# Designing a nanobody against holo-[acyl-carrier-protein] synthase

Our target was a bacterial holo-[acyl-carrier-protein] synthase: MIHGIGIDMVAVSRMRDNIDQYGNNFASKILNDHELKEYESVSSPAHYLAKHFAAKEALTKALGTGFRDGISLKNISIHHETSGQPRIVCDGKTREIMSSIGIVSCHLSLSDEKDYAYACVVLEKTHAAGH

Our starting nanobody, numbered sequentially rather than by an antibody scheme: QVQLQESGGGLVQAGGSLRLSCAASGSTSLIYAVGWYRQAPGKEREQVAGITRDGRTNYADSVKGRFTISRDNDTVYLQMNSLKPEDTAVYYCAADHLGGLFSEDFVDYWGQGTQVTVSS

This is the structural model for those sequences.
């Protein structure tokens, strides 16, 4: 049963310009410590930030909450499977909220072009029991 | 390197209106969102309204329909109508690079605040 769908698009130049002016202080506002370690070795820091921010925004849209009530950029992580497939991992207050509304699956698709990053999130919840 | 200066606060009777202004100066080209937070005595600071560079707005439920945020170049306005005693607070201008004025964690720059007092 689909709980919600979220989509987001982020301009890569917006990320690049902020990186150029503020460096890792800017990146650390989007990325948690785990993601920051990956970030330091990627070939395109601006595309990495744009994809991660788009994914986190798309998740909050699929939830219908935005970044409220303790849902933050820091308690959402984007990980990659051995296959390279991206996935969202939530902890802290975000995990608590998702559990309280019955979310059992989170699907993520990422894509990017020269100028934009795109993310789509689909959240599934358990079918209600008959009692 | 960004400075936010609020103006327009003051004393007003319940049911009245005020218009707050926030002028941004300095290196403002990378600011994506500007908005307002408020803090009443003894309470936590709360988000009131925000506007992004592309014109998207958001409002706290407590002010929807009464407050309107708008932008003219580097100045952001908060029109506050039908004011209630519970709107009494210090109002802070806030700005960020990400456009997520939903939480103080996003705020990169704060103004010094302006007092709004609504008398019954």
């Amino acid at each position: 049963m689909i709980h919600g769908i979220g989509i987001d698009m982020v301009a890569v130049s917006r990320m690049r310009d902020n990186i150029d002016q503020y460096g890792n202080n800017f990146a650390s506002k989007i990325l948690n410590d785990h993601e920051l370690k990956e970030y330091e070795s990627v070939s395109s820091p601006a595309h990495y930030l744009a994809k991660h921010f788009a994914a986190k925004e798309a998740l909050t849209k699929a939830l219908g909450t935005g970044f409220r009530d303790g849902i933050s950029l820091k308690n959402i992580s984007i990980h990659h499977e051995t296959s390279g497939q991206p996935r969202i991992v939530c902890d802290g207050k975000t995990r608590e909220i998702m559990s309280s509304i019955g979310i059992v699956s989170c699907h993520l698709s990422l894509s990017d072009e020269k100028d934009y990053a795109y993310a789509c999130v689909v959240l599934e919840k358990t079918h209600a029991a008959g009692h | 390197q960004v400075q936010l200066q609020e103006s327009g606060g003051g004393l007003v009777q319940a049911g009245g209106s005020l218009r707050l202004s926030c002028a941004a100066s300095g290196s403002t080209s990378l600011i994506y969102a500007v908005g307002w937070y408020r803090q009443a005595p003894g309470k936590e600071r709360e988000q009131v309204a925000g506007i992004t560079r592309d014109g998207r707005t958001n409002y706290a439920d407590s002010v929807k329909g009464r407050f309107t945020i708008s932008r003219d170049n580097d100045t952001v306005y908060l029109q506050m109508n039908s004011l209630k005693p519970e709107d009494t607070a210090v109002y802070y201008c806030a700005a960020d690079h990400l456009g997520g004025l939903f939480s103080e964690d996003f705020v990169d720059y704060w103004g010094q605040g302006t007092q709004v007092t609504v008398s019954s």

Every structure and every effect on binding here came from computation, not from an experiment.

## 1. L30->I and F106->T

We began with two swaps in the binder. L30, in CDR1, lay against the target's helical residues D17, N18, Q21 and Y22, while F106, in CDR3, touched target loop residues F67 and L73.

The pair was computed to be unfavorable. No reliable binding pose emerged, so we could neither read new contacts nor divide the blame.

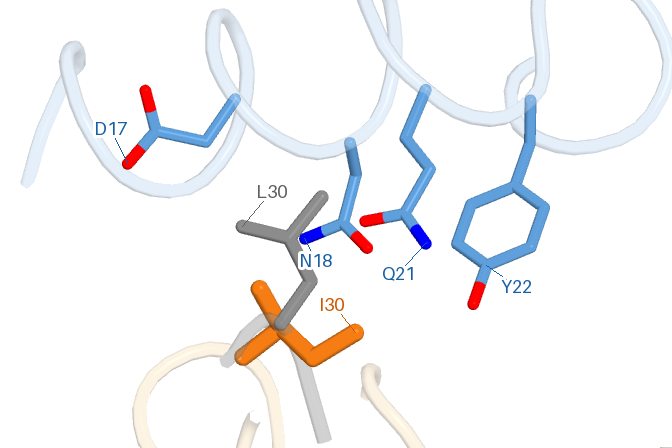
L30->I beside target D17, N18, Q21 and Y22, with the old side chain gray, the new one orange and target residues blue. Dashes in these pictures mark polar contacts in a single prediction; only those that persist from model to model count as bonds in the text.

## 2. D108->Y and Y109->L

In CDR3, D108 formed a salt bridge with target K29, and Y109 hydrogen-bonded to target Y22.

The design scored below the running best, still our starting nanobody, and its placement was uncertain. Tyrosine lacks aspartate's charge and leucine lacks tyrosine's hydroxyl, so either loss might have mattered.

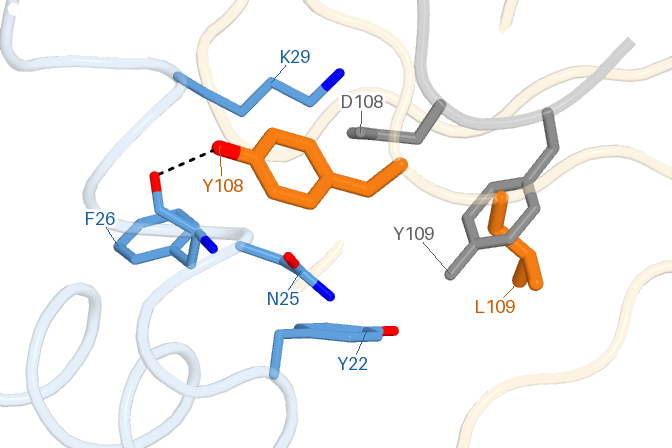
D108->Y and Y109->L near target Y22, F26 and K29.

## 3. H97->K

The binder's H97, also in CDR3, hydrogen-bonded to target N18 and rested against Y22.

Predicted affinity fell, again without a trustworthy pose. A flexible, charged lysine may have been a poor substitute for a compact ring that offered both a flat face and hydrogen bonding.

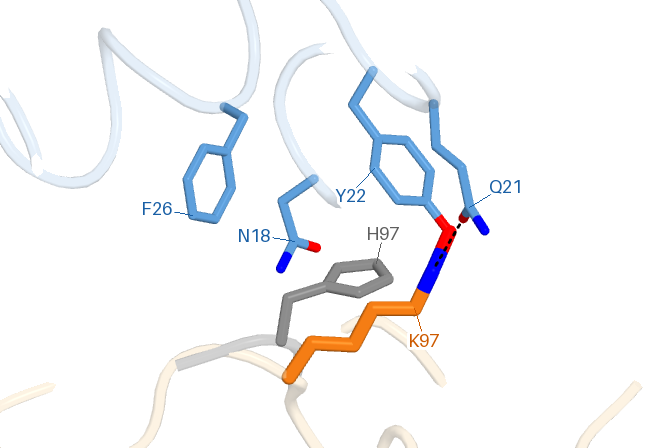
H97->K among target N18, Q21, Y22 and F26.

## 4. Y59->E and L98->Q

Y59, in CDR2, had no lasting contact with the target. L98, in CDR3, nestled against target F26, I30 and F53, and its backbone hydrogen-bonded to R14.

Together these swaps were computed to be unfavorable, and the complex could not be modelled with confidence. I would suspect the polar glutamine in such oily surroundings, though neither swap was tested alone.

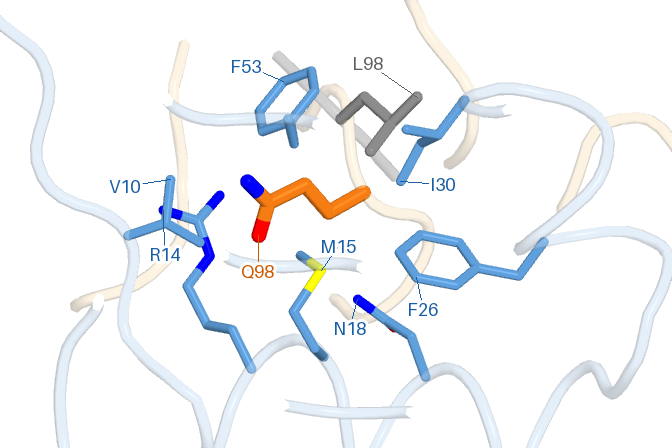
L98->Q near target R14, F26, I30 and F53.

## 5. L30->I

Now take the CDR1 swap by itself, at the leucine that lay along target D17, N18, Q21 and Y22.

It scored below the running best and yielded no dependable pose, so this swap sufficed to hurt the prediction. Isoleucine has leucine's atoms but branches nearer the backbone, suggesting that shape mattered here.

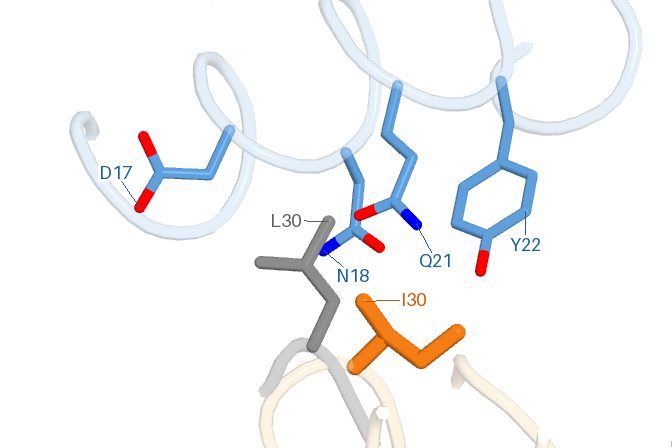
L30->I alongside target D17, N18, Q21 and Y22.

## 6. Y32->V

Elsewhere in CDR1, Y32 leaned against the target's R14.

With valine, predicted affinity stayed about level, and we kept the starting design. The shorter side chain only grazed R14, so the tyrosine's contact apparently contributed little at this stage.

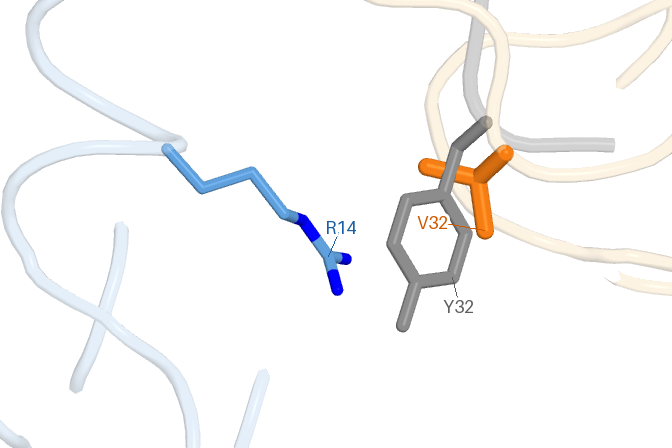
Y32->V next to target R14.

## 7. G99->A

The binder's G99, in CDR3, just brushed target R14.

Alanine scored about even with the running best and was not kept. It too made only a glancing contact with R14, so the added methyl group seemingly found little to engage.

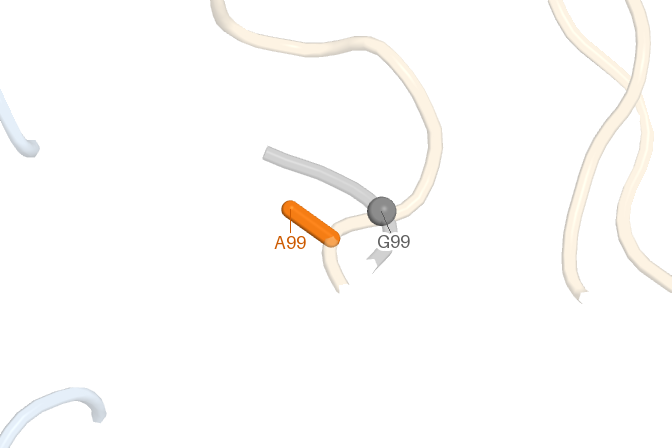
G99->A, with no target residue close enough to be drawn.

## 8. Y32->F and G100->I

Here the tyrosine against target R14 lost its hydroxyl, while G100, a CDR3 residue with no consistent target contact, gained a side chain.

Predicted affinity rose, and both swaps entered the running best. F32 still met R14, and I100 reached target F53, F67 and L73, although the binder's F106 gave up F67. Covering that hydrophobic patch was a plausible source of the gain, but the two swaps were never separated.

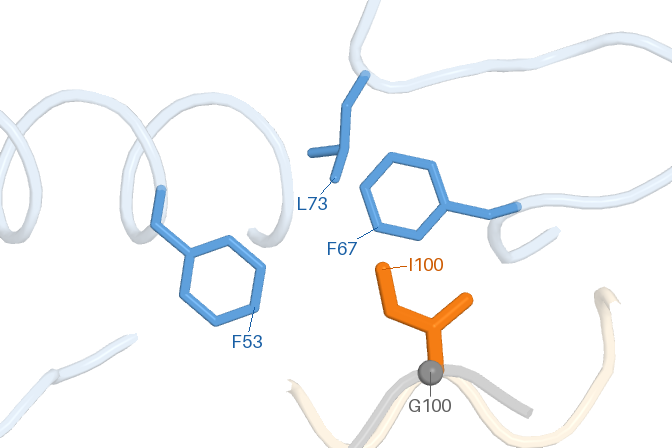
G100->I with target F53, F67 and L73.

## 9. F102->E

In this new running best, F102 of CDR3 lay against R68 in a target loop.

Glutamate was computed to be favorable, and we carried it forward. E102 kept the R68 contact, touched F67 and hydrogen-bonded to F67's backbone. That bond probably helped. A negative charge near arginine may also have suited the site, though no salt bridge was seen.

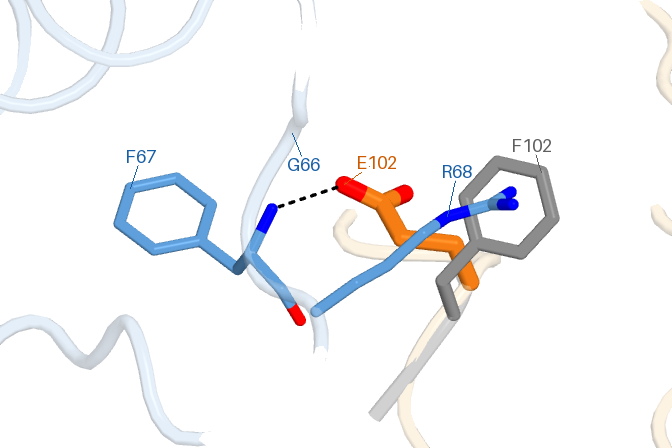
F102->E beside target G66, F67 and R68.

## 10. S27->W and I100->V

S27, in CDR1, made no persistent contact, whereas I100 touched target F53, F67 and L73.

The design scored roughly level with the running best, so neither swap stayed. W27 did not engage the target, and V100 held F53 and F67 but lost L73. A slightly smaller aliphatic side chain seemed tolerable, at least alongside W27.

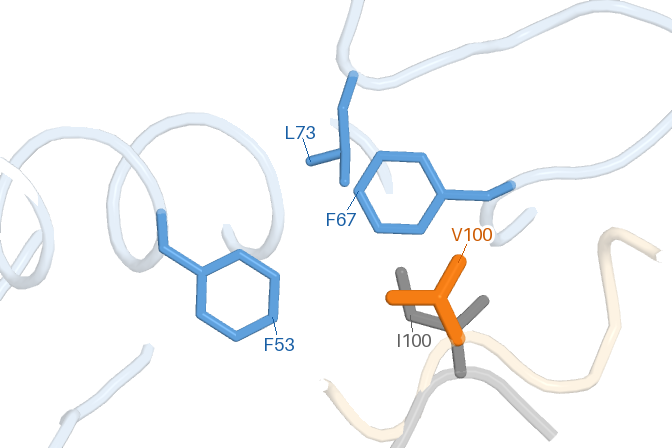
I100->V near target F53, F67 and L73.

## 11. I100->F

What about an aromatic ring in place of the isoleucine that sat against target F53, F67 and L73?

Predicted affinity fell sharply. F100 retained F53 and F67 but traded L73 for the acidic E57, and the binder's E102 lost its hydrogen bond to the F67 backbone. The ring was probably too bulky, disturbing a neighboring interaction as it made room.

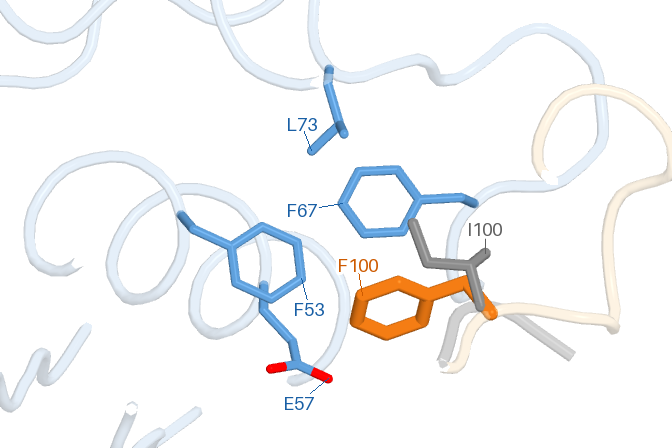
I100->F among target F53, E57, F67 and L73.

## 12. L30->F

Back in CDR1, the running best had L30 touching target D17, N18 and Q21.

Phenylalanine scored far below it. The ring met D17, Q21 and Y22 but missed N18. As with isoleucine, a hydrophobic side chain was not enough, and I would infer that this helical surface fitted leucine's shape better.

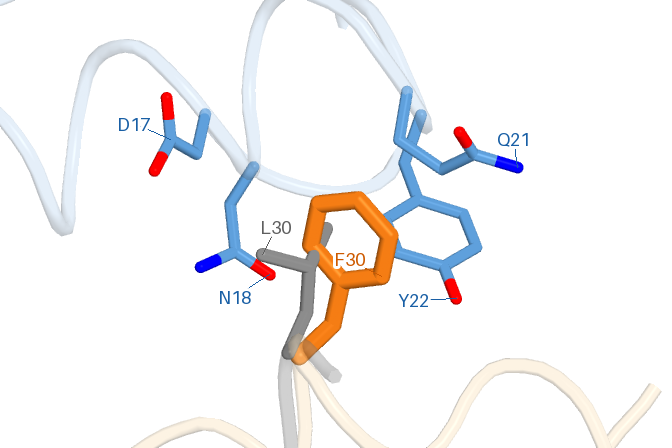
L30->F against target D17, N18, Q21 and Y22.

## 13. H97->P

By now, H97 hydrogen-bonded to target N18, touched Y22 and made a backbone hydrogen bond to R14.

Proline was computed to be unfavorable. It touched F26 in place of those partners, and the neighboring binder residue L98 lost contact with target K29. Like lysine, proline lacks histidine's aromatic, hydrogen-bonding ring, and it may also have constrained the loop.

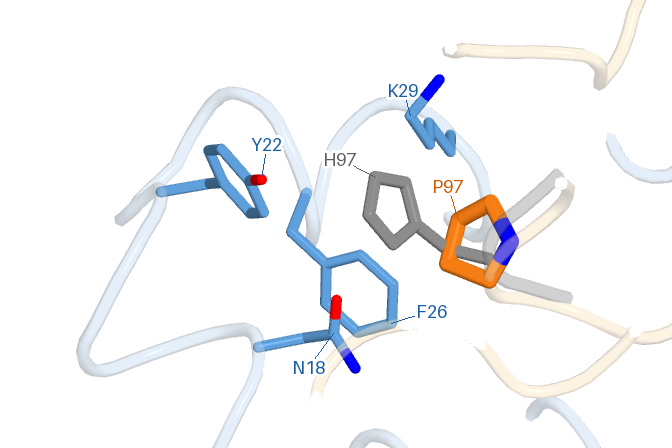
H97->P near target N18, Y22, F26 and K29.

## 14. S27->R and L98->P

S27 had no regular partner on the target. L98 contacted target F26, K29, I30 and F53, with its backbone bonded to R14.

This design scored far below the running best. R27 merely skimmed Q21. P98 kept the R14 bond and its other partners except I30, while E102 lost its bond to the target's F67 backbone. Proline may have filled the hydrophobic site poorly and shifted CDR3, but we could not exclude a cost from the arginine.

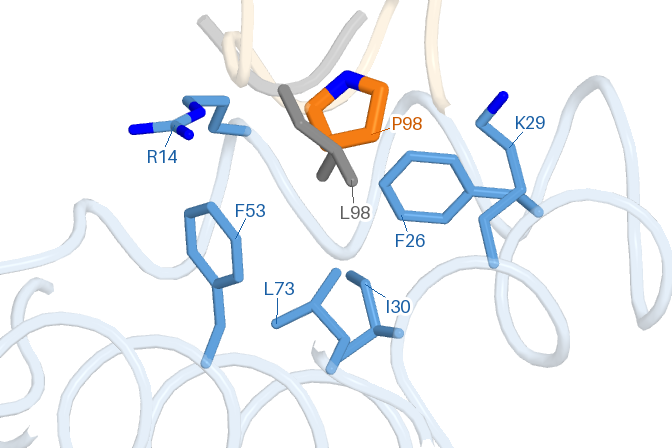
L98->P with target R14, F26, K29, I30 and F53.

## 15. E102->G

Next we removed the side chain of E102, which touched target F67 and R68 and hydrogen-bonded to the F67 backbone.

Predicted affinity fell. Glycine held no stable contact, and the binder's I100 also slipped away from target L73. Since glutamate had outscored both phenylalanine and glycine, its advantage likely came from its own interactions rather than simply from shedding a bulky ring.

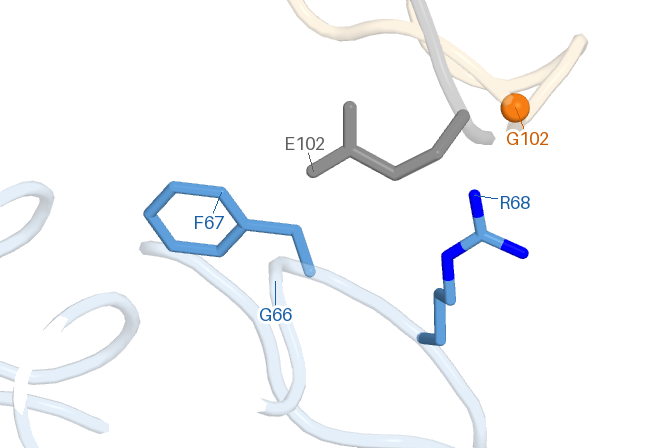
E102->G near target G66, F67 and R68.

## 16. F106->Y

At this point F106, in CDR3, rested on target L73 and made a backbone hydrogen bond to K29.

Tyrosine scored above the running best and took its place. The K29 bond was no longer seen, but Y106 stayed against L73 and hydrogen-bonded to that residue's backbone. The added hydroxyl presumably supplied a polar anchor while the ring preserved the hydrophobic contact.

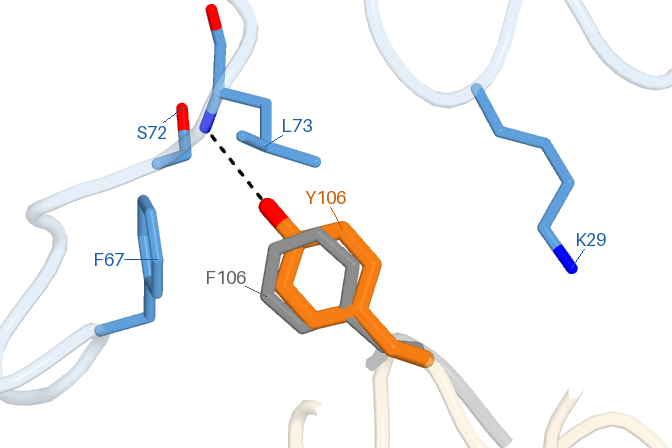
F106->Y beside target K29, F67, S72 and L73.

## 17. F32->I

We returned to CDR1, where F32 lay against target R14.

The swap was computed to be unfavorable. Isoleucine still touched R14, so the contacts did not explain the drop. Valine had been about neutral in place of the earlier tyrosine, so I would not conclude that a ring was essential.

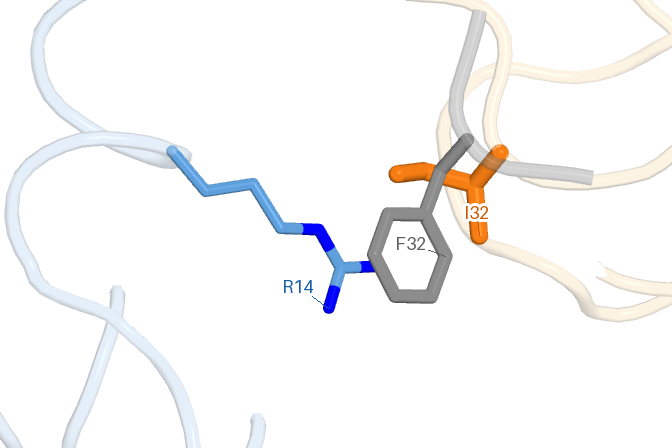
F32->I next to target R14.

## 18. L30->E

This swap put a negative charge at L30, which touched target D17, N18, Q21 and Y22.

Predicted affinity fell. E30 kept D17, Q21 and Y22 but, like phenylalanine, lost N18. Repulsion from the acidic D17 may have added to the shape mismatch we suspected for the other replacements.

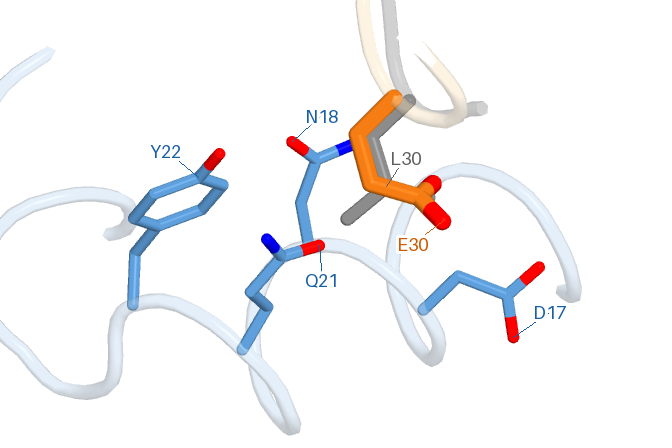
E30, from the L30->E swap, alongside target D17, N18, Q21 and Y22.

## What the predictions favored

The best design overall was design 16, carrying Y32->F, G100->I, F102->E and F106->Y. It scored far above the starting nanobody, and its interface was predicted with confidence.

Its sequence was: QVQLQESGGGLVQAGGSLRLSCAASGSTSLIFAVGWYRQAPGKEREQVAGITRDGRTNYADSVKGRFTISRDNDTVYLQMNSLKPEDTAVYYCAADHLGILESEDYVDYWGQGTQVTVSS

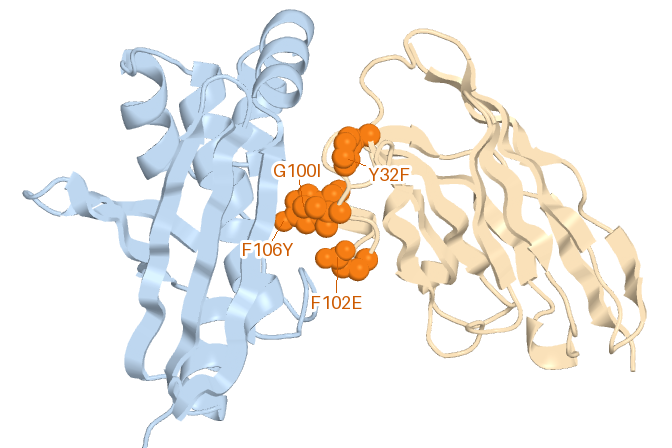
The whole final complex, with the target pale blue, the binder pale orange and side chains that differ from the start as orange spheres.

So what did this target want from a binder? Along its helices, the predictions favored leucine at binder position 30, against D17, N18, Q21 and Y22, and histidine at 97, against Y22. They also favored keeping L98 against F26, K29, I30 and F53, with its backbone bonded to R14, and D108 paired with K29, although swaps at those two positions were only tested in pairs. Phenylalanine at 32 served against R14, with less evidence for a strict requirement.

Toward the target's loops, the predictions favored a modest aliphatic side chain at binder position 100, with isoleucine spanning F53, F67 and L73. They also favored side chains able to hydrogen-bond to the loop backbone: glutamate at 102 for F67, and tyrosine at 106 for L73.

Above all, the computed results argued against phenylalanine at 30 or 100, and against proline at 98 combined with arginine at 27. They also discouraged isoleucine or glutamate at 30, isoleucine at 32, lysine or proline at 97, and glycine at 102. The pattern they favored was closely fitted hydrophobic side chains, flanked by polar groups that reached the target's backbone.